The target was a DUF4873 domain-containing protein from Micromonosporaceae.

Target sequence: MASLDEEYNGPEEEYRGPATLHDGEADHPVEIRLSARFEPVEGRFRWAGRTAPDETLRERVAGGLRQASLALPGSTAVDVRLSEPDPWGGIRLSGTGTPPWFRGFSV

Starting minibinder sequence: SSEGERSLEFWLQRMINSAMRALRRKGSRVSADRLLQNFERRGQQAAQNIVDAGLLSRREAQRIFRRFDRKFRREVREYLASQ

Predicted structure:
Amino acid sequence: MASLDEEYNGPEEEYRGPATLHDGEADHPVEIRLSARFEPVEGRFRWAGRTAPDETLRERVAGGLRQASLALPGSTAVDVRLSEPDPWGGIRLSGTGTPPWFRGFSV
Amino acid sequence: SSEGERSLEFWLQRMINSAMRALRRKGSRVSADRLLQNFERRGQQAAQNIVDAGLLSRREAQRIFRRFDRKFRREVREYLASQ
Repeated sequence: MASLDEEYNGPEEEYRGPATLHDGEADHPVEIRLSARFEPVEGRFRWAGRTAPDETLRERVAGGLRQASLALPGSTAVDVRLSEPDPWGGIRLSGTGTPPWFRGFSV
Repeated sequence: SSEGERSLEFWLQRMINSAMRALRRKGSRVSADRLLQNFERRGQQAAQNIVDAGLLSRREAQRIFRRFDRKFRREVREYLASQ
């Protein structure tokens, strides 16, 4: 039997670390966790994850913020969508295209 | 060079794994040709991104891409032959 861990978690490389979200007015330094999936029929990546809890960012999202720019260290900023806070206080992040932590985007 | 190689190999392998899962999915009507074409396009883009970042030469990145492309085509062929 195949390992349940292989089916349940699937192998993946994640980004865990600092990032900056720019909301059009201010920069929000946050800790984030992202993972990516390749959509082979569409021929594109989709990536998603969450921030650690951040009260200032949470207040902005509660006020209607849904789009921002996300910059990882050493990478060009990319568009990111924000969703309403979950019960644990994190803000969901999502995007499409090449994952921002893929090394080929560090210029 | 080893950082660039590991990164490119990781993402190419991840693309292959996702494509093979889609191909093997019960009830799927996924075209193998579409999967192969999408892999070539995005795999070449990933290879070029690594070259543009200065992590590998063009020759090195293409060698890695072609190795993974041959592996993917072989996996697809063997799967289809077993149906």

All structures and effects on binding described here were inferred by computation, and none was measured.

The first mutant carried R34M in helix 2 of the binder, where R34 had rested against target V41 and hydrogen-bonded to its backbone. The predicted effect was strongly negative, and the starting design remained the parent. The mutant could not be placed reliably on the target. Methionine keeps a long aliphatic chain but has no side-chain donor, so the lost hydrogen bond was a likely cause.

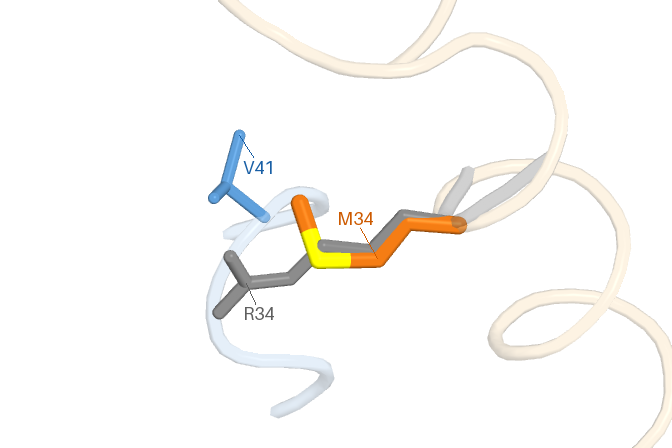
R34M overlaid on the parent's pose near target V41, with the old side chain in gray, the new one in orange and target residues in blue. Each close-up shows one of several predicted models, with close polar atoms joined by dashes; some don't hold up in repeat predictions, and the text doesn't count them.

The substitution M15I altered a helix 1 methionine that lay against target F38 and F45. This mutant came out far behind in the prediction and was dropped. Its binding mode was uncertain. Flexible, unbranched methionine can mold itself to aromatic rings, a fit that β-branched isoleucine may have been unable to reproduce despite being hydrophobic too.

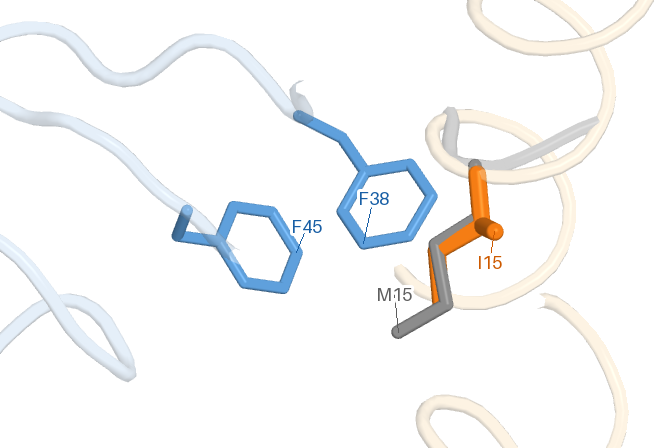
M15I superimposed on the parent's pose, with target F38 and F45.

Nearer the start of helix 1, S7M replaced a serine in contact with target R103. It was predicted to be deleterious and was not kept. No dependable complex emerged to explain the result, although a long nonpolar side chain may have been hard to accommodate so close to the target loop.

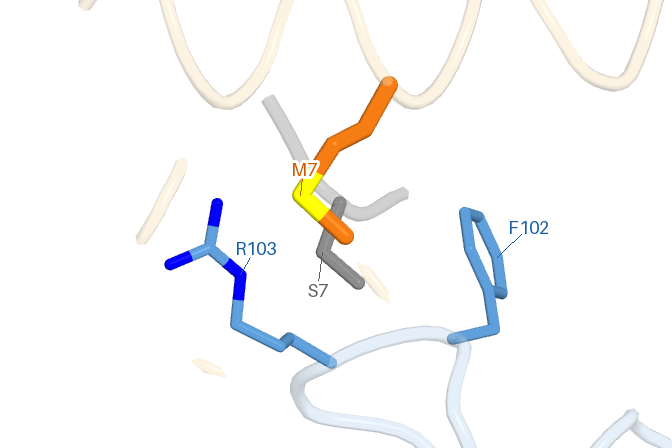
S7M with target F102 and R103.

The next mutant combined M15L, N17E and R42P. In the parent, M15 touched target F38 and F45, N17 had no stable partner, and R42 lay against target F38 and G43, hydrogen-bonding to the G43 backbone. The combination was predicted to be highly deleterious, leaving the parent unchanged. The bound arrangement was poorly defined. Proline lacks the amide hydrogen needed within a helix and could have distorted helix 2, but its effect could not be separated from those of the other substitutions.

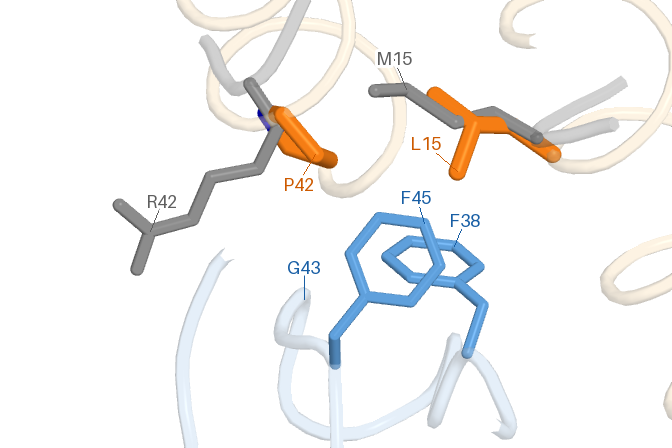
R42P and M15L with target F38, G43 and F45.

In helix 1, R14V replaced an arginine that only grazed target E12, E13 and A36. The substitution was predicted to be neutral, and the parent was retained. V14 made contact with target E13, while binder V30 lost its contact with target V41. The arginine's charge apparently contributed little, despite the two glutamates nearby.

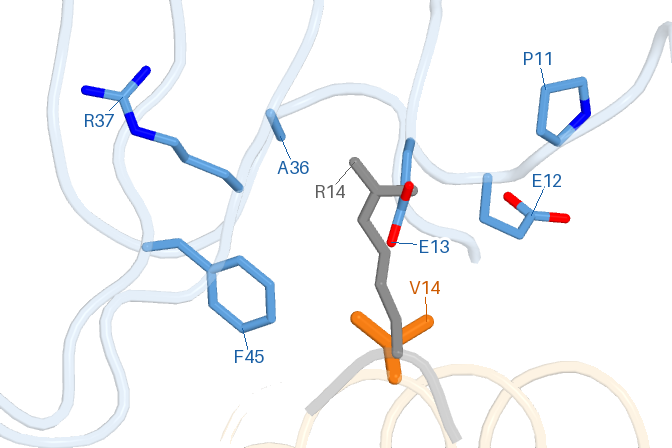
R14V among target P11, E12, E13, A36, R37 and F45.

W11I, N38L and N49T were introduced together. Binder W11 had nestled among target A36, F45, P99 and F102, while N38 hydrogen-bonded to the backbone of target P40 and V41 and touched G43. Binder N49 only skimmed target F102, G104 and F105. The mutant fell far behind in the prediction and was discarded. It had no well-defined position on the target. Isoleucine offers much less surface than tryptophan, and leucine cannot form asparagine's hydrogen bonds, so either loss could have mattered.

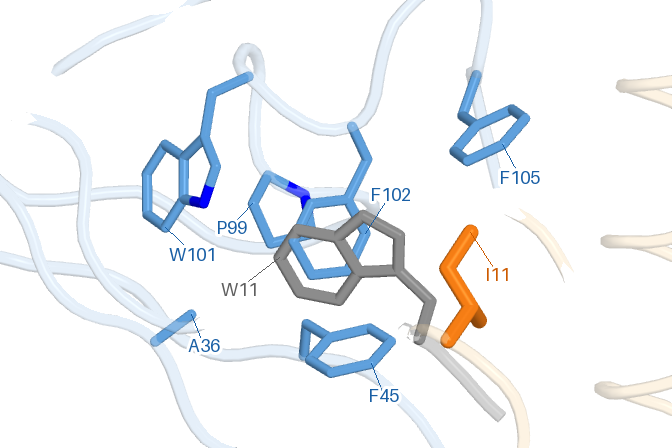
W11I with target A36, F45, P99, W101, F102 and F105.

R14F returned to the binder arginine with marginal contacts to target E12, E13 and A36. The predicted effect was strongly positive, and this mutant became the parent. F14 lay against target E13, A36, R37, F38 and F45, joining binder W11 and M15 on the target's strands. The ring probably covered a largely nonpolar patch that valine was too short to reach and for which charged arginine was poorly suited.

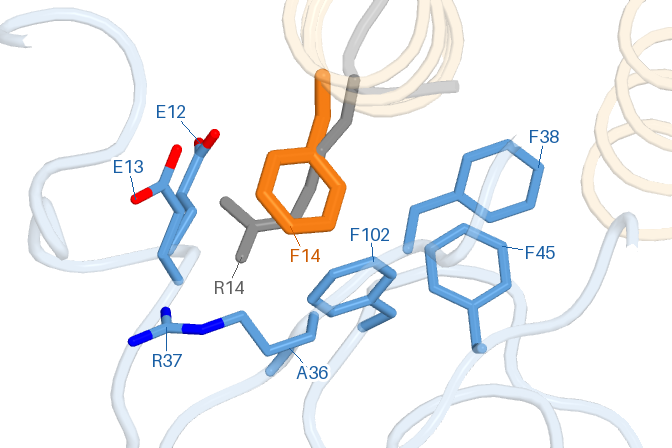
R14F with target E12, E13, A36, R37, F38, F45 and F102.

On this background, S18D changed a helix 1 serine that sat against target F38 and P40. The prediction put the mutant far behind, so serine was kept. No reliable bound structure was obtained. Holding a carboxylate against phenylalanine and proline would strip it of water without supplying a countercharge, which may account for the penalty.

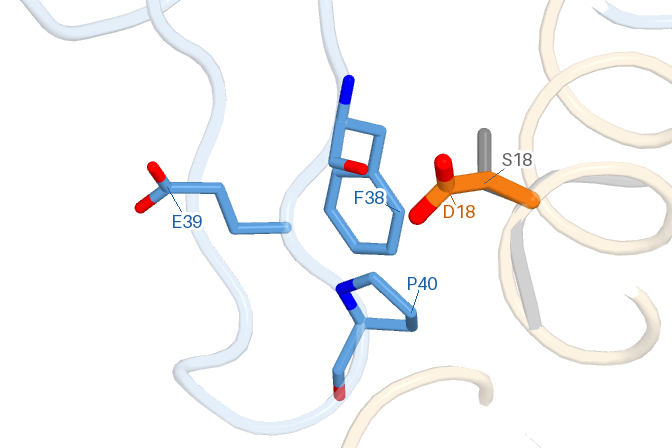
S18D overlaid on the parent's pose, with target F38, E39 and P40.

Another mutant carried A19V, R41Y and N49E. Binder A19 had touched target P40, whereas R41 only brushed target E42 and G43, and N49 was similarly marginal at target T98 and G104. Their joint predicted effect was strongly negative, and none was carried forward. V19 still met P40, Y41 had no stable partner, and E49 formed a hydrogen bond to target T98 and a salt bridge with target R103. The binder also shifted: its W11 reached R103, but its E3 and S7 lost that residue and its S18 left P40. The new polar contacts apparently did not compensate for the rearrangement.

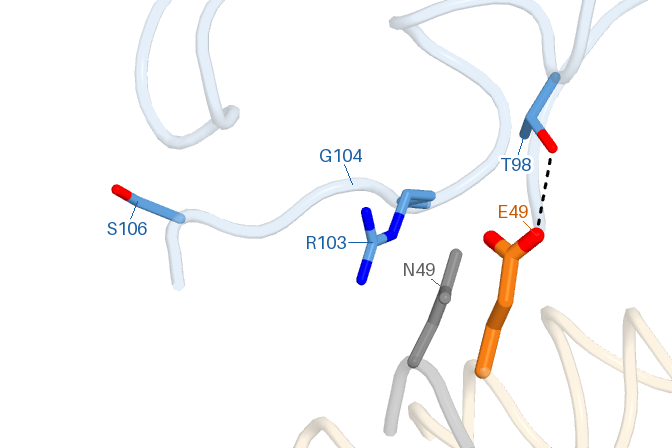
N49E with target T98, R103, G104 and S106.

M15S placed a small polar residue where the binder's methionine had met target F38 and F45. It was predicted to be highly deleterious and was set aside. The complex could not be modelled with confidence. Serine presumably left the two rings poorly covered and removed nonpolar contact from the middle of the interface.

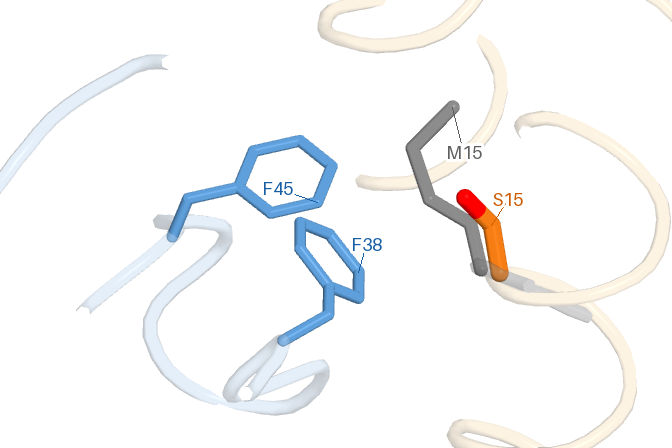
M15S superimposed on the parent's pose beside target F38 and F45.

M15Y, A19E and R24H were then combined in helix 1. M15 had contacted target F38 and F45, A19 had contacted target P40, and R24 made no persistent contact. This mutant came out far behind the parent in the prediction and was not retained. Its placement was uncertain. A rigid tyrosine may have fitted the methionine site badly, or glutamate may have been unfavorable beside P40, but neither was tested alone.

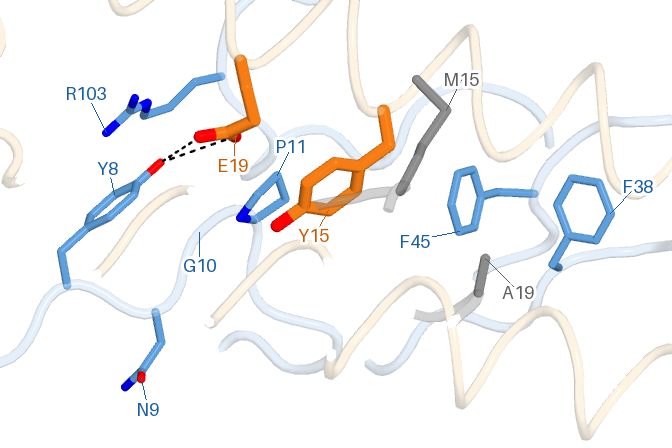
M15Y and A19E with target Y8, N9, G10, P11, F38, F45 and R103.

The single substitution M15R exchanged the methionine facing target F38 and F45 for another long, flexible side chain. The predicted effect was large and negative, and the parent stood. No convincing binding mode was found. Together with the isoleucine and serine results, this suggested that the site needed reach, nonpolar character and an adaptable shape all at once.

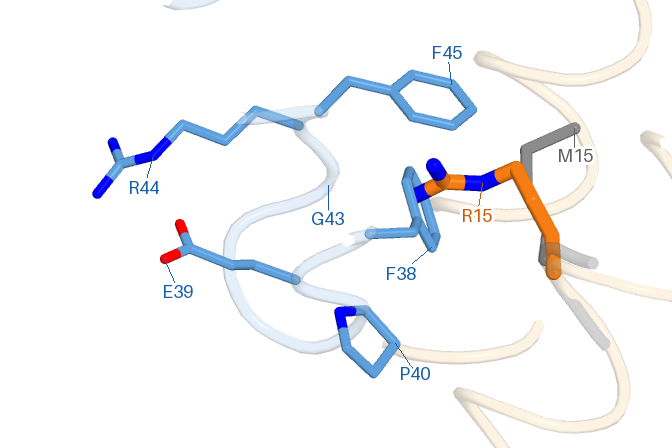
M15R overlaid on the parent's pose, with target F38, E39, P40, G43, R44 and F45.

E3H, A19L and A53L altered three separate parts of the interface. Binder E3 had formed a salt bridge with target R103, while binder A19 and A53 touched target P40 and G104, respectively. The set was predicted to be strongly deleterious and was dropped. The modelled complex was too uncertain to show why. Either leucine could have crowded a target loop that alanine had approached closely.

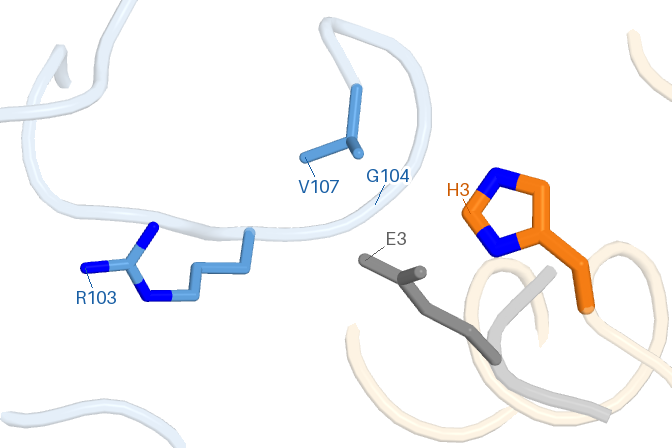
E3H with target R103, G104 and V107.

The next mutant carried E3P, R42A and N49D. In the parent, E3 paired with target R103, R42 contacted target F38 and G43 and bonded to the G43 backbone, and N49 lay just within reach of target T98 and G104. It came out ahead in the prediction and became the parent, with all three substitutions joining R14F.

P3 had no stable target contact, A42 kept only F38, and D49 hydrogen-bonded to target T98 and touched target F102. Binder S7 and W11 gained hydrogen bonds to the F102 backbone and binder A53 reached R103, while binder A19 drew away from target P40. Closer engagement of the F102 loop may have outweighed the lost polar bonds, although no single substitution could be credited. Proline is also generally better tolerated in a helix's first turn, as here, than in its middle.

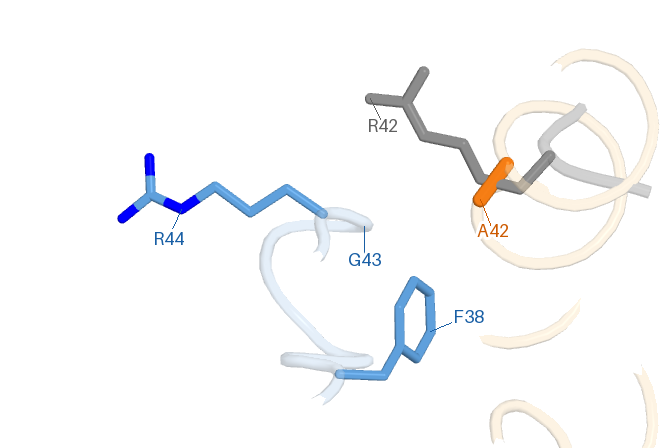
R42A with target F38, G43 and R44.

F10H, N38H and D49V were made on the new parent. Binder F10 had lain along target P11, E12 and E13, N38 had bonded to the backbone of target P40 and V41 beside G43, and D49 had engaged target T98 and F102. The predicted effect was negative, and the parent was kept. H10 touched target Y8 and hydrogen-bonded to E13 and the P11 backbone. H38 bonded to the backbone of V41 and G43, and binder R41 to that of target E42. V49 touched T98 and F102 but lost the hydrogen bond. The new bonds may have been worth less than the interactions they replaced, since polar groups must give up water to form them.

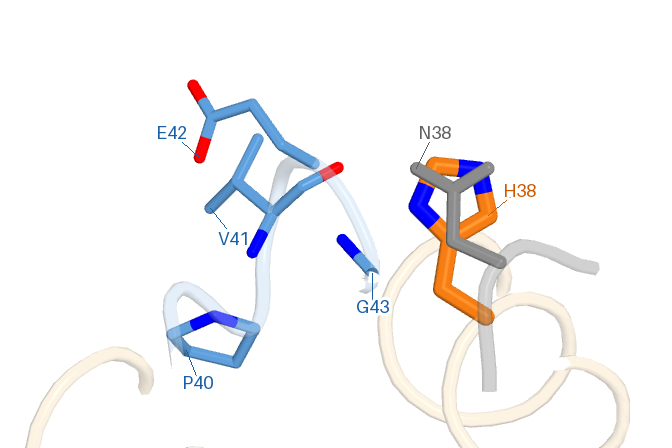
N38H with target P40, V41, E42 and G43.

F10Y, A19G and I50V each added or removed one small group. Binder F10 had contacted target P11 through E13, A19 had grazed target P40, and I50 had leaned on target F102. Together they were predicted to be highly deleterious and were not adopted. Y10 hydrogen-bonded to E13 but no longer covered P11 and E12, G19 remained marginal at P40, and V50 still met F102. Binder W11 lost its bond to the F102 backbone. Reduced nonpolar contact and glycine's tendency to destabilize helices were both plausible contributors.

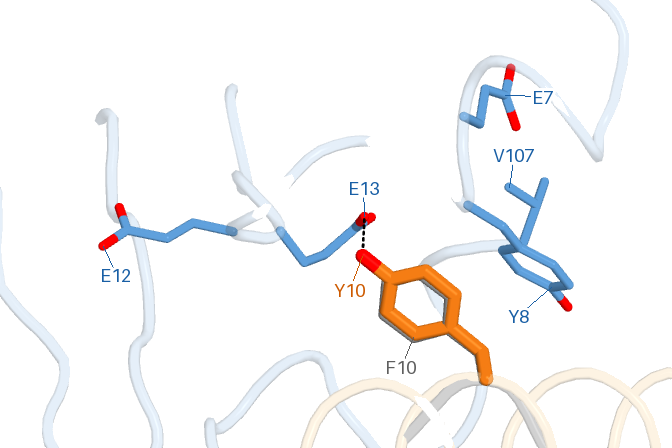
F10Y with the parent binder overlaid on the mutant's pose, near target E7, Y8, E12, E13 and V107.

A19S, A22L and A46L replaced three binder alanines. A19 and A22 in helix 1 had made only glancing contact with target P40, and A46 in helix 2 had no consistent partner. The combination was predicted to be beneficial, and all three substitutions were kept. S19 and L22 both settled against P40, while L46 just brushed target T98. Binder R41 gained a hydrogen bond to the backbone of target E42, and binder A53 and L55 reached target F102. In exchange, binder S18 left P40, D49 left F102, and W11 lost its bond to the F102 backbone. Fuller enclosure of P40 may have helped, but the individual contributions were unresolved.

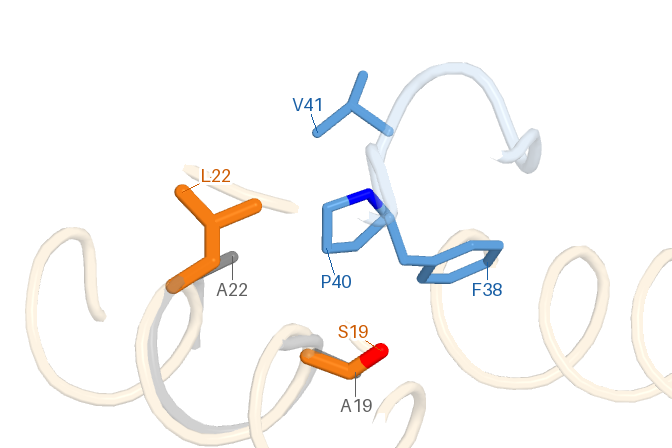
A19S and A22L with target F38, P40 and V41.

That mutant was the best of the series and came out far ahead of the starting design in the prediction, with a confidently modelled interface. It carried E3P, R14F, A19S, A22L, R42A, A46L and N49D.

Final sequence: SSPGERSLEFWLQFMINSSMRLLRRKGSRVSADRLLQNFERAGQQLAQDIVDAGLLSRREAQRIFRRFDRKFRREVREYLASQ

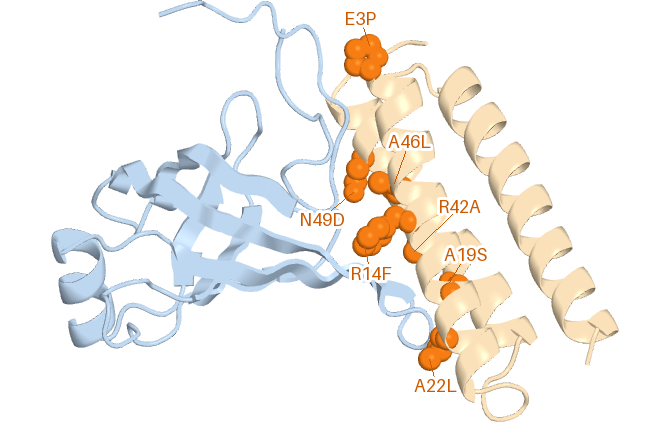
The whole final complex, with the target in pale blue, the binder in pale orange and the side chains that differ from the starting design as orange spheres.

Overall, the predictions favored a binder that covered target A36, F38 and F45 with large nonpolar side chains from helix 1: tryptophan at position 11, phenylalanine at 14 and methionine at 15. Single substitutions supported the last two directly. On one flank, the preferred designs offered hydrogen bonds from R34 and N38 to the backbone of the target's P40–V41 loop and kept a small, uncharged residue at position 18. The best also set S19 and L22 against target P40. On the other flank, it placed F10 along target P11 through E13, a small S7 and nonpolar I50, A53 and L55 around target F102, and D49 at target T98. Much of the evidence for these flanking positions came from combined substitutions or modelled contacts alone.

The binder's E3 salt bridge and R42 hydrogen bond appeared dispensable, at least alongside N49D. The predictions disfavored replacing binder M15, placing methionine at position 7 or 34, and introducing a negative charge at 18. More tentatively, they argued against proline or glycine in mid-helix and against trading aromatic contact for additional hydrogen bonds.